The binder, a nanobody, covered a mostly helical surface on a Panacea domain-containing protein from Bacillales, where hydrophobic side chains lay among glutamates and lysines. All structures and binding changes described here were computed, and none was measured.

Target sequence: MAYNAVNVASNIINNMHEKNLPLDHIKLQKLLYFFAVEYFKLNENFPFKQQIEKWKLGPVVRDVYNEYKFKGSSSIESPTVQFTFEDGIFKTSKIKSEELTYADEALLNEIIDKYGVLNSFRLVDITHEEDVWKEAKSKIEKREENLFYTNEDFNRIIGSTVNGE

Starting nanobody: QVQLQESGGGLVQAGGSLRLSCAASERTFRRYLMGWFRQAPGREREFLAQISPRGKSTYYAESVKDRTTISRDNAKNTVYLEMNNLNADDTGIYFCAALGGLSFLRRGRYDYWGQGTQVTVSS

A model of the two together, with the target as the first chain:
Amino acid sequence: MAYNAVNVASNIINNMHEKNLPLDHIKLQKLLYFFAVEYFKLNENFPFKQQIEKWKLGPVVRDVYNEYKFKGSSSIESPTVQFTFEDGIFKTSKIKSEELTYADEALLNEIIDKYGVLNSFRLVDITHEEDVWKEAKSKIEKREENLFYTNEDFNRIIGSTVNGE
Amino acid sequence: QVQLQESGGGLVQAGGSLRLSCAASERTFRRYLMGWFRQAPGREREFLAQISPRGKSTYYAESVKDRTTISRDNAKNTVYLEMNNLNADDTGIYFCAALGGLSFLRRGRYDYWGQGTQVTVSS
């Protein structure tokens, strides 16, 4: 069953906070993307209910963007608060973390340990070097919508690292 | 650290088949993407095949895809290479390799390499 990327974003935010690592909205998106690629490599299935889009600064999950865009360049130290209407009462609560399997939680930890310490724009550069993104660049610059990373794109990304070019 | 040991090499008749095995010493073998390479004398190491950690996805070099099969048995921590219809050009040292680390910011292709096993194809 696919995860809600907005909830996985809460897992990332909480993990980064626990490790005293700064996190902005750009890095959040890149860590989600790296998790998706590694998850796909291991499980051969896409991990999120939401699609990942090709934007100017690399891969983006739009629902996560919409939740955190108000932060601008500010550090994200906890999941954002949402308003819900339950049993006739307005409630506020932080967006819940996803219940990751043990293996997926370990994978997320590895990703954060390796990439979470890097500058946000270094992570953007990594994604810009991928042919899958480069081939979409002109459409991105024209602000075309619905430019998604596909399963074939993920296979190409994984396959290019294996070809050792 | 994973240690890889190839076996199954040796002398093979032209037109015959080879079946190589690569045993891993690491309990997390099922997390590794596994590959096979070969190196003929005086030539650069050549990619042959790879298999995803769960074994659902395979990728083959175009030159060998019609006669080559990669498979794995995660219970035995072993990856296999079968190649049919061998000819003299298939002579070389065959290496298995493992990619267990995360995919991004890599300098090389695979993290770990076996010592290799010699395959010699006679006419």

Numbering runs sequentially along each chain, not by an antibody scheme. In the starting design, the binder's CDR3 loop laid Leu102, Phe104 and Leu105 against the helices around target Tyr115, while CDR2 met a loop at target Glu44. Each mutant was made from the running best and compared with it.

## Leu102Glu

Next to the starting design, the Leu102Glu mutant was predicted to bind the target worse. This CDR3 leucine had rested against target Glu38, Glu110, Ile111, Lys114 and Tyr115. The mutant could not be placed reliably, so its contacts are unknown, but a carboxylate would plausibly forfeit hydrophobic packing and be repelled by the nearby glutamates.

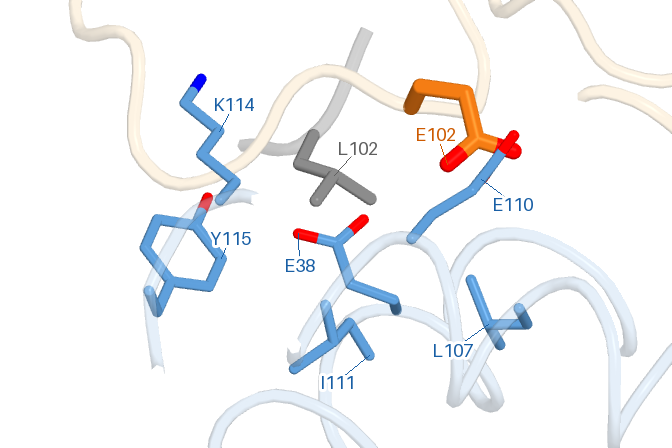
Leu102Glu laid onto the earlier pose, with the old side chain gray, the new one orange and target residues, including Glu38, Glu110 and Tyr115, blue. Throughout, dashed lines are the polar contacts of just the one model drawn; some don't hold up in repeat predictions, and the text doesn't count them.

## Ser103Arg

In the presence of Ser103Arg, modelled binding appeared diminished. The serine, also in CDR3, had hydrogen-bonded to target Glu38 and Lys41. No dependable pose emerged with arginine, whose long, positive side chain may have been hard to accommodate beside that lysine.

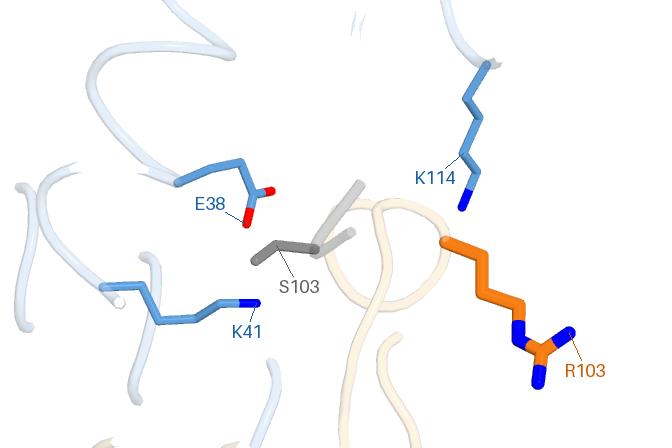
Ser103Arg superimposed on the earlier pose, near target Glu38, Lys41 and Lys114.

## Ser103Ile

The short version for Ser103Ile: much better predicted binding. Isoleucine gave up the serine's side-chain hydrogen bonds, kept the backbone bond to target Glu38, and reached target Ile158, Thr161 and Val162. Elsewhere, binder Gly108 gained a backbone hydrogen bond with Thr161, and binder Phe47 and Arg54 met target Asn163 and Glu44 respectively, though binder Pro53 left target Leu42. Covering the nonpolar patch probably outweighed the lost polar bonds. The substitution was carried forward.

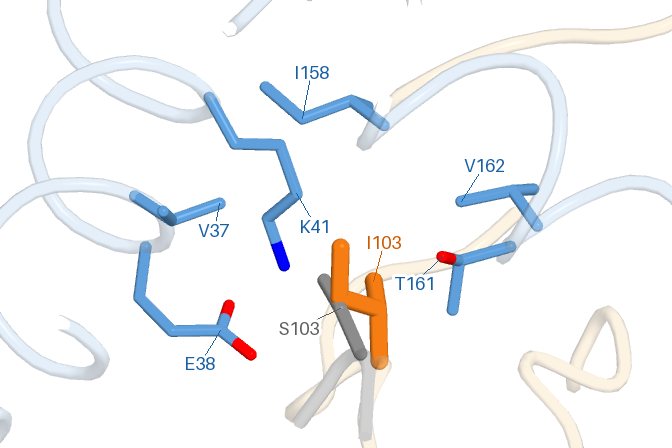
Ser103Ile among target Glu38, Lys41, Ile158, Thr161 and Val162.

## Arg109Glu

In the Arg109Glu mutant, predicted recognition of the target was better. This CDR3 arginine had formed a salt bridge with target Glu165 at the start, but in the running best it only grazed target Val162, as did the glutamate. Neighboring binder Gly108 gained a backbone hydrogen bond with Val162. The side chain's own contacts did not explain the gain, which may have come from the loop settling differently. Glu109 was kept.

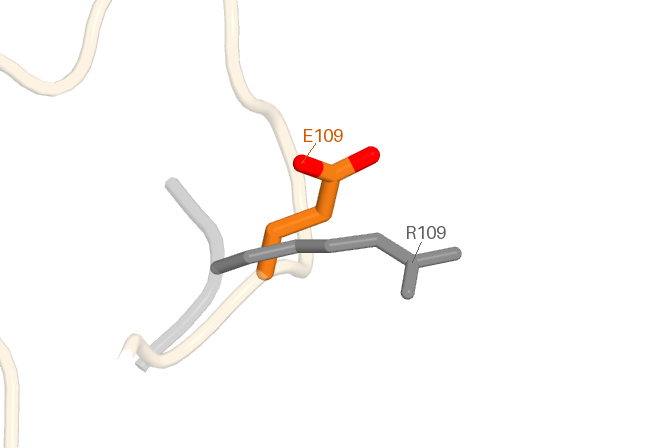
Arg109Glu, with no target residue near enough to be drawn.

## Ile103Leu

Against the running best, the Ile103Leu mutant was predicted to bind far worse. Leucine retained the backbone bond to target Glu38 and the contacts with Ile158 and Thr161, but lost Val162 and leaned on Glu38 and Lys41. Binder Leu105 also lost target Leu118. Since leucine and isoleucine differ only in branching, the site seemed to select for shape as well as hydrophobicity.

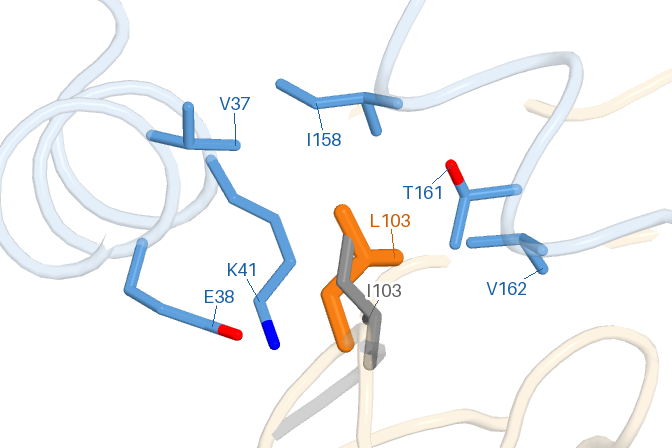
Ile103Leu with target Glu38, Lys41, Ile158, Thr161 and Val162.

## Ser57Thr

With Ser57Thr present, computed binding appeared weaker. The CDR2 serine had only brushed target Glu44 and Asn155 in the running best. Threonine hydrogen-bonded to Glu44 through both backbone and side chain, and packed against Asn155. These added contacts did not account for the decline, and serine stayed.

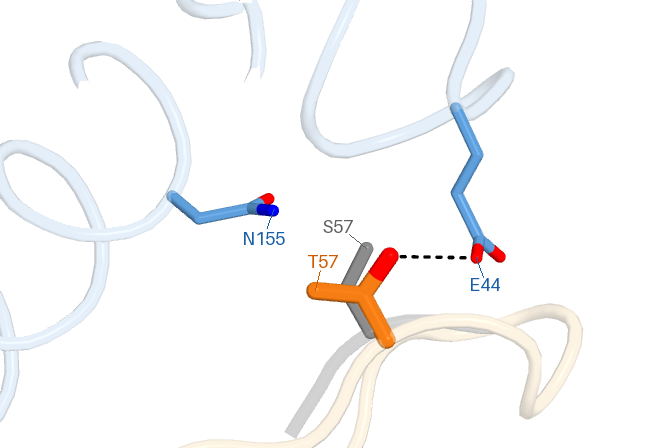
Ser57Thr beside target Glu44 and Asn155.

## Ser52Gly

For Ser52Gly, the prediction came down to better binding. The serine had hydrogen-bonded to and packed against target Glu44, which glycine scarcely reached. Its CDR2 neighbors took over: Pro53 packed against Glu44 and Ser57 hydrogen-bonded to it, while Arg54 lost its packing there. Removing the side chain may have let the loop fit more comfortably around the glutamate. Gly52 joined Ile103 and Glu109 in the running best.

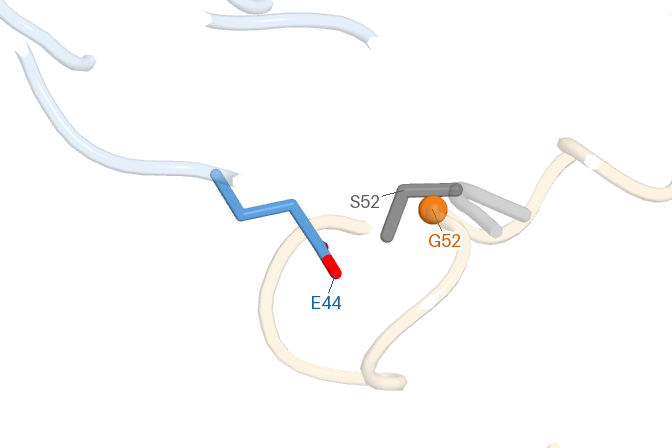
Ser52Gly next to target Glu44.

## Leu102Tyr

In the Leu102Tyr mutant, modelled recognition was far poorer. Tyrosine kept target Glu38 and Glu110 and reached Leu107, but lost Ile111, Lys114 and Tyr115. Binder Phe104 gained contact with Glu38 while parting from target Ile126, Ile157 and Thr161. The larger ring probably fitted the leucine's site badly and unseated the nearby phenylalanine.

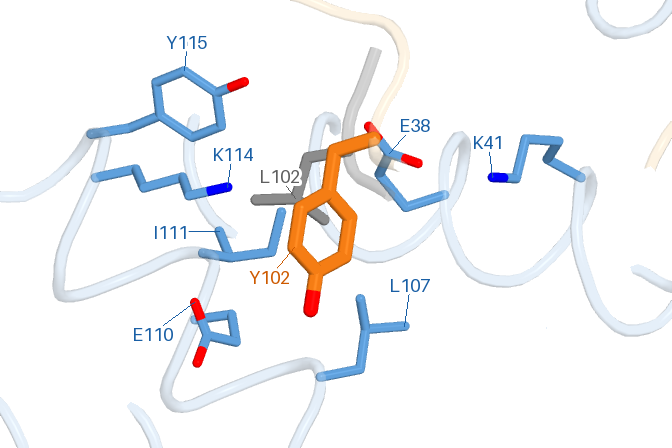
Leu102Tyr amid target Glu38, Leu107, Glu110, Ile111, Lys114 and Tyr115.

## Leu99Ser

Compared with the running best, the Leu99Ser mutant was expected to bind worse. This CDR3 position exchanged packing against target Val162 for hydrogen bonding to target Lys41. Binder Arg107 and Gly108 also picked up contacts with target Thr161, and Arg107 with the backbone of Glu165. Apparently these did not make up for the leucine's nonpolar cover over Val162.

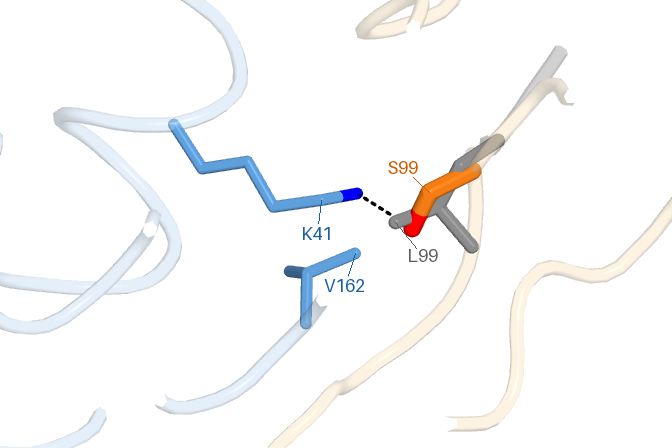
Leu99Ser with target Lys41 and Val162.

## Ile103Tyr

In the presence of Ile103Tyr, predicted binding was greatly diminished. Tyrosine packed against target Ile157 and Ile158 and hydrogen-bonded to the Ile157 backbone, but gave up the contacts that isoleucine by then made with Lys41, Thr161 and Val162. Binder Leu33, Gln50 and Ser57 lost interactions too, although Leu105 gained a backbone bond to target Tyr115. The ring was probably too long to fit without disturbing the wider interface.

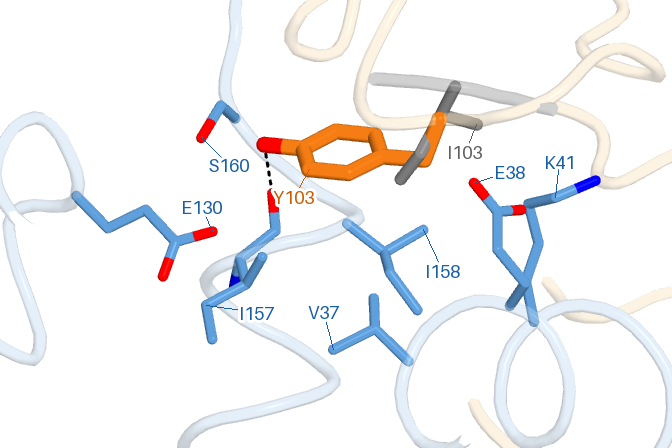
Ile103Tyr near target Glu38, Lys41, Glu130, Ile157 and Ile158.

## Gln50Trp

The short version for Gln50Trp: worse computed binding. The CDR2 glutamine had hydrogen-bonded to target Asn163, whereas tryptophan lay against target Ile158 and Gly159. Hydrogen bonds from binder Tyr110 to Asn163 and from binder Thr58 to target Asn155 also disappeared, while binder Arg107 and Gly108 gained others. Added bulk seemed a poor exchange for the polar pairing around Asn163.

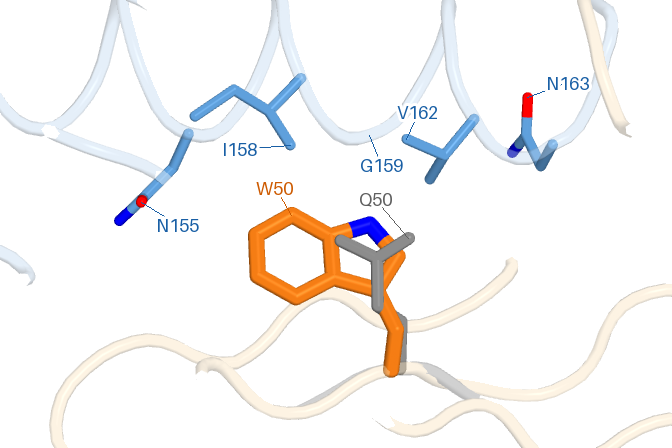
Gln50Trp facing target Asn155, Ile158, Gly159, Val162 and Asn163.

## Gly55Pro

In the Gly55Pro mutant, recognition was predicted to be much poorer. The glycine's backbone had hydrogen-bonded to target Glu44, which proline hardly touched. In the same CDR2 loop, Pro53 and Lys56 lost their packing against Glu44 as Arg54 gained it, and Thr58 lost its bond to target Asn155. Proline has no amide hydrogen to donate and restricts the backbone, either of which could have spoiled this turn.

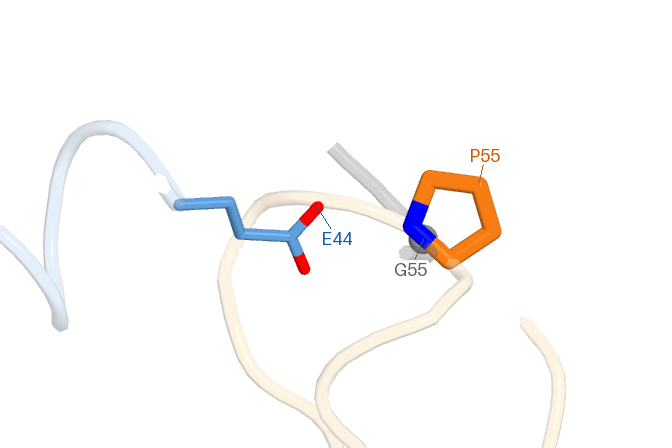
Gly55Pro alongside target Glu44.

## Ile103Asn

Next to the running best, the Ile103Asn mutant was computed to bind far worse. It yielded no trustworthy pose to compare with isoleucine's packing against target Lys41, Ile158, Thr161 and Val162. Asparagine is of broadly similar size, so the likely difficulty was burying a polar amide against a largely nonpolar patch.

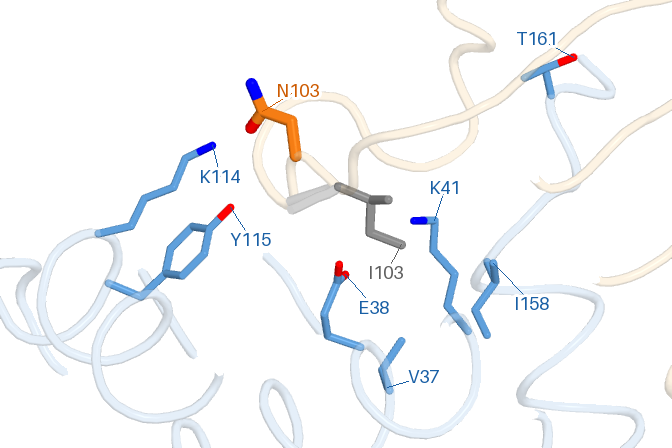
Ile103Asn with target Val37, Glu38, Lys41, Ile158 and Thr161.

## Leu102Val

With Leu102Val in place, modelled binding appeared sharply reduced. Valine still touched target Glu38 and Glu110 but no longer Ile111, Lys114 or Tyr115, and binder Phe104 lost target Ile126, Ile157 and Thr161. A shorter side chain thus lost the same contacts as the larger tyrosine, suggesting that leucine's particular fit also helped to seat Phe104.

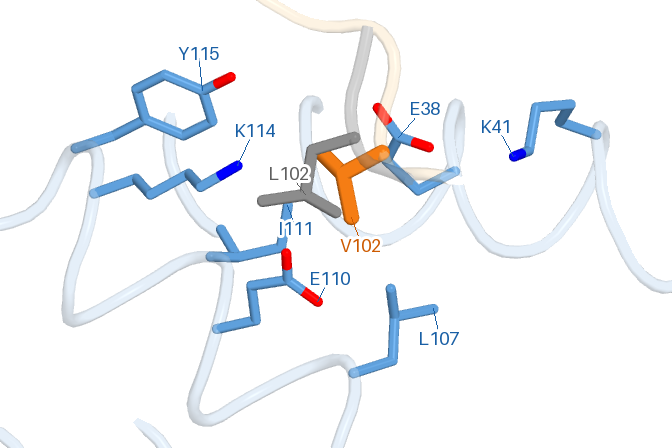
Leu102Val among target Glu38, Glu110, Ile111, Lys114 and Tyr115.

## Gly101Arg

For Gly101Arg, the prediction in brief was much worse binding. This CDR3 glycine had made a backbone hydrogen bond to target Lys41, while arginine found no lasting partner. Binder Leu33 and Pro53 lost Lys41, and Pro53 also lost target Leu42, although binder Arg54, Ser57 and Leu102 gained contacts. A bulky cation may have crowded or repelled the lysine on which the binder's loops converged.

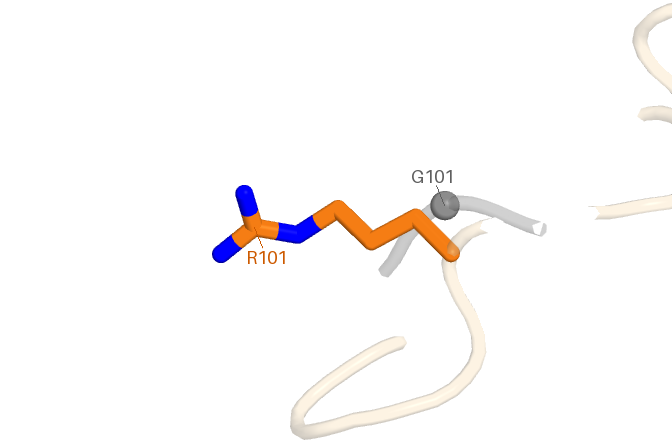
Gly101Arg with the earlier binder laid onto the new pose and no target residue close enough to be drawn.

## Ile103Thr

In the Ile103Thr mutant, predicted recognition was far poorer. Threonine kept the backbone bond to target Glu38 and added a side-chain bond to it, but packed only against Thr161, losing Lys41, Ile158 and Val162. It branches as isoleucine does but is shorter and polar, so branching alone seemed insufficient without the nonpolar reach.

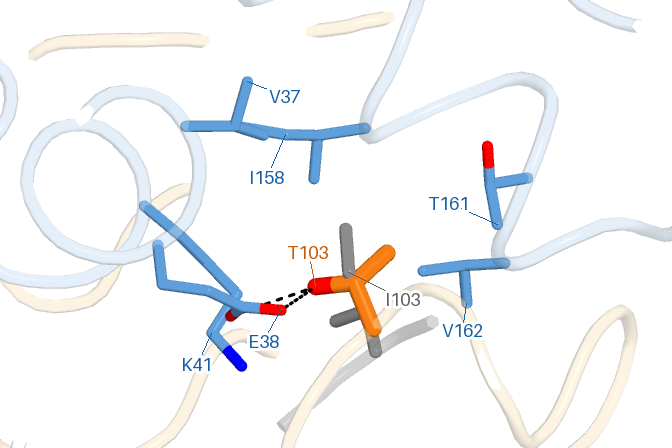
Ile103Thr beside target Glu38, Lys41, Ile158, Thr161 and Val162.

## What this target wants from a binder

The best design overall carried Ser52Gly, Ser103Ile and Arg109Glu. It was predicted to bind far better than the starting nanobody, and its interface was modelled with confidence.

Final nanobody: QVQLQESGGGLVQAGGSLRLSCAASERTFRRYLMGWFRQAPGREREFLAQIGPRGKSTYYAESVKDRTTISRDNAKNTVYLEMNNLNADDTGIYFCAALGGLIFLRRGEYDYWGQGTQVTVSS

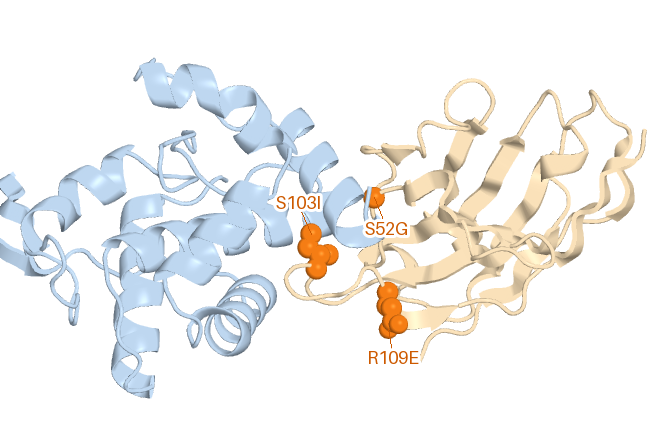
The final complex, with the target pale blue, the binder pale orange and side chains that differ from the start as orange spheres.

The predictions favored a closely fitted hydrophobic stretch in CDR3. At binder position 103 they preferred isoleucine, lying against target Ile158, Thr161 and Val162. Serine, leucine, tyrosine, asparagine and threonine all fell far short of it, and arginine fell below serine. At position 102 they preferred leucine, reaching target Ile111, Lys114 and Tyr115, over the charged, larger and smaller replacements tried. Binder Leu99, covering target Val162, fared better than serine. Binder Phe104 and Leu105 extended the packing toward target Ile126, though neither was varied.

Around that core, the predictions favored small or polar binder residues: glycine at 101 and 55, with backbone bonds to target Lys41 and Glu44 respectively, glycine at 52, serine at 57, and glutamine at 50 paired with target Asn163. They argued against arginine at 101, proline at 55 and tryptophan at 50. Glutamate was preferred to arginine at 109, without a direct contact to explain it. New hydrogen bonds alone were a poor guide to predicted binding, especially when they came at the expense of hydrophobic packing in CDR3.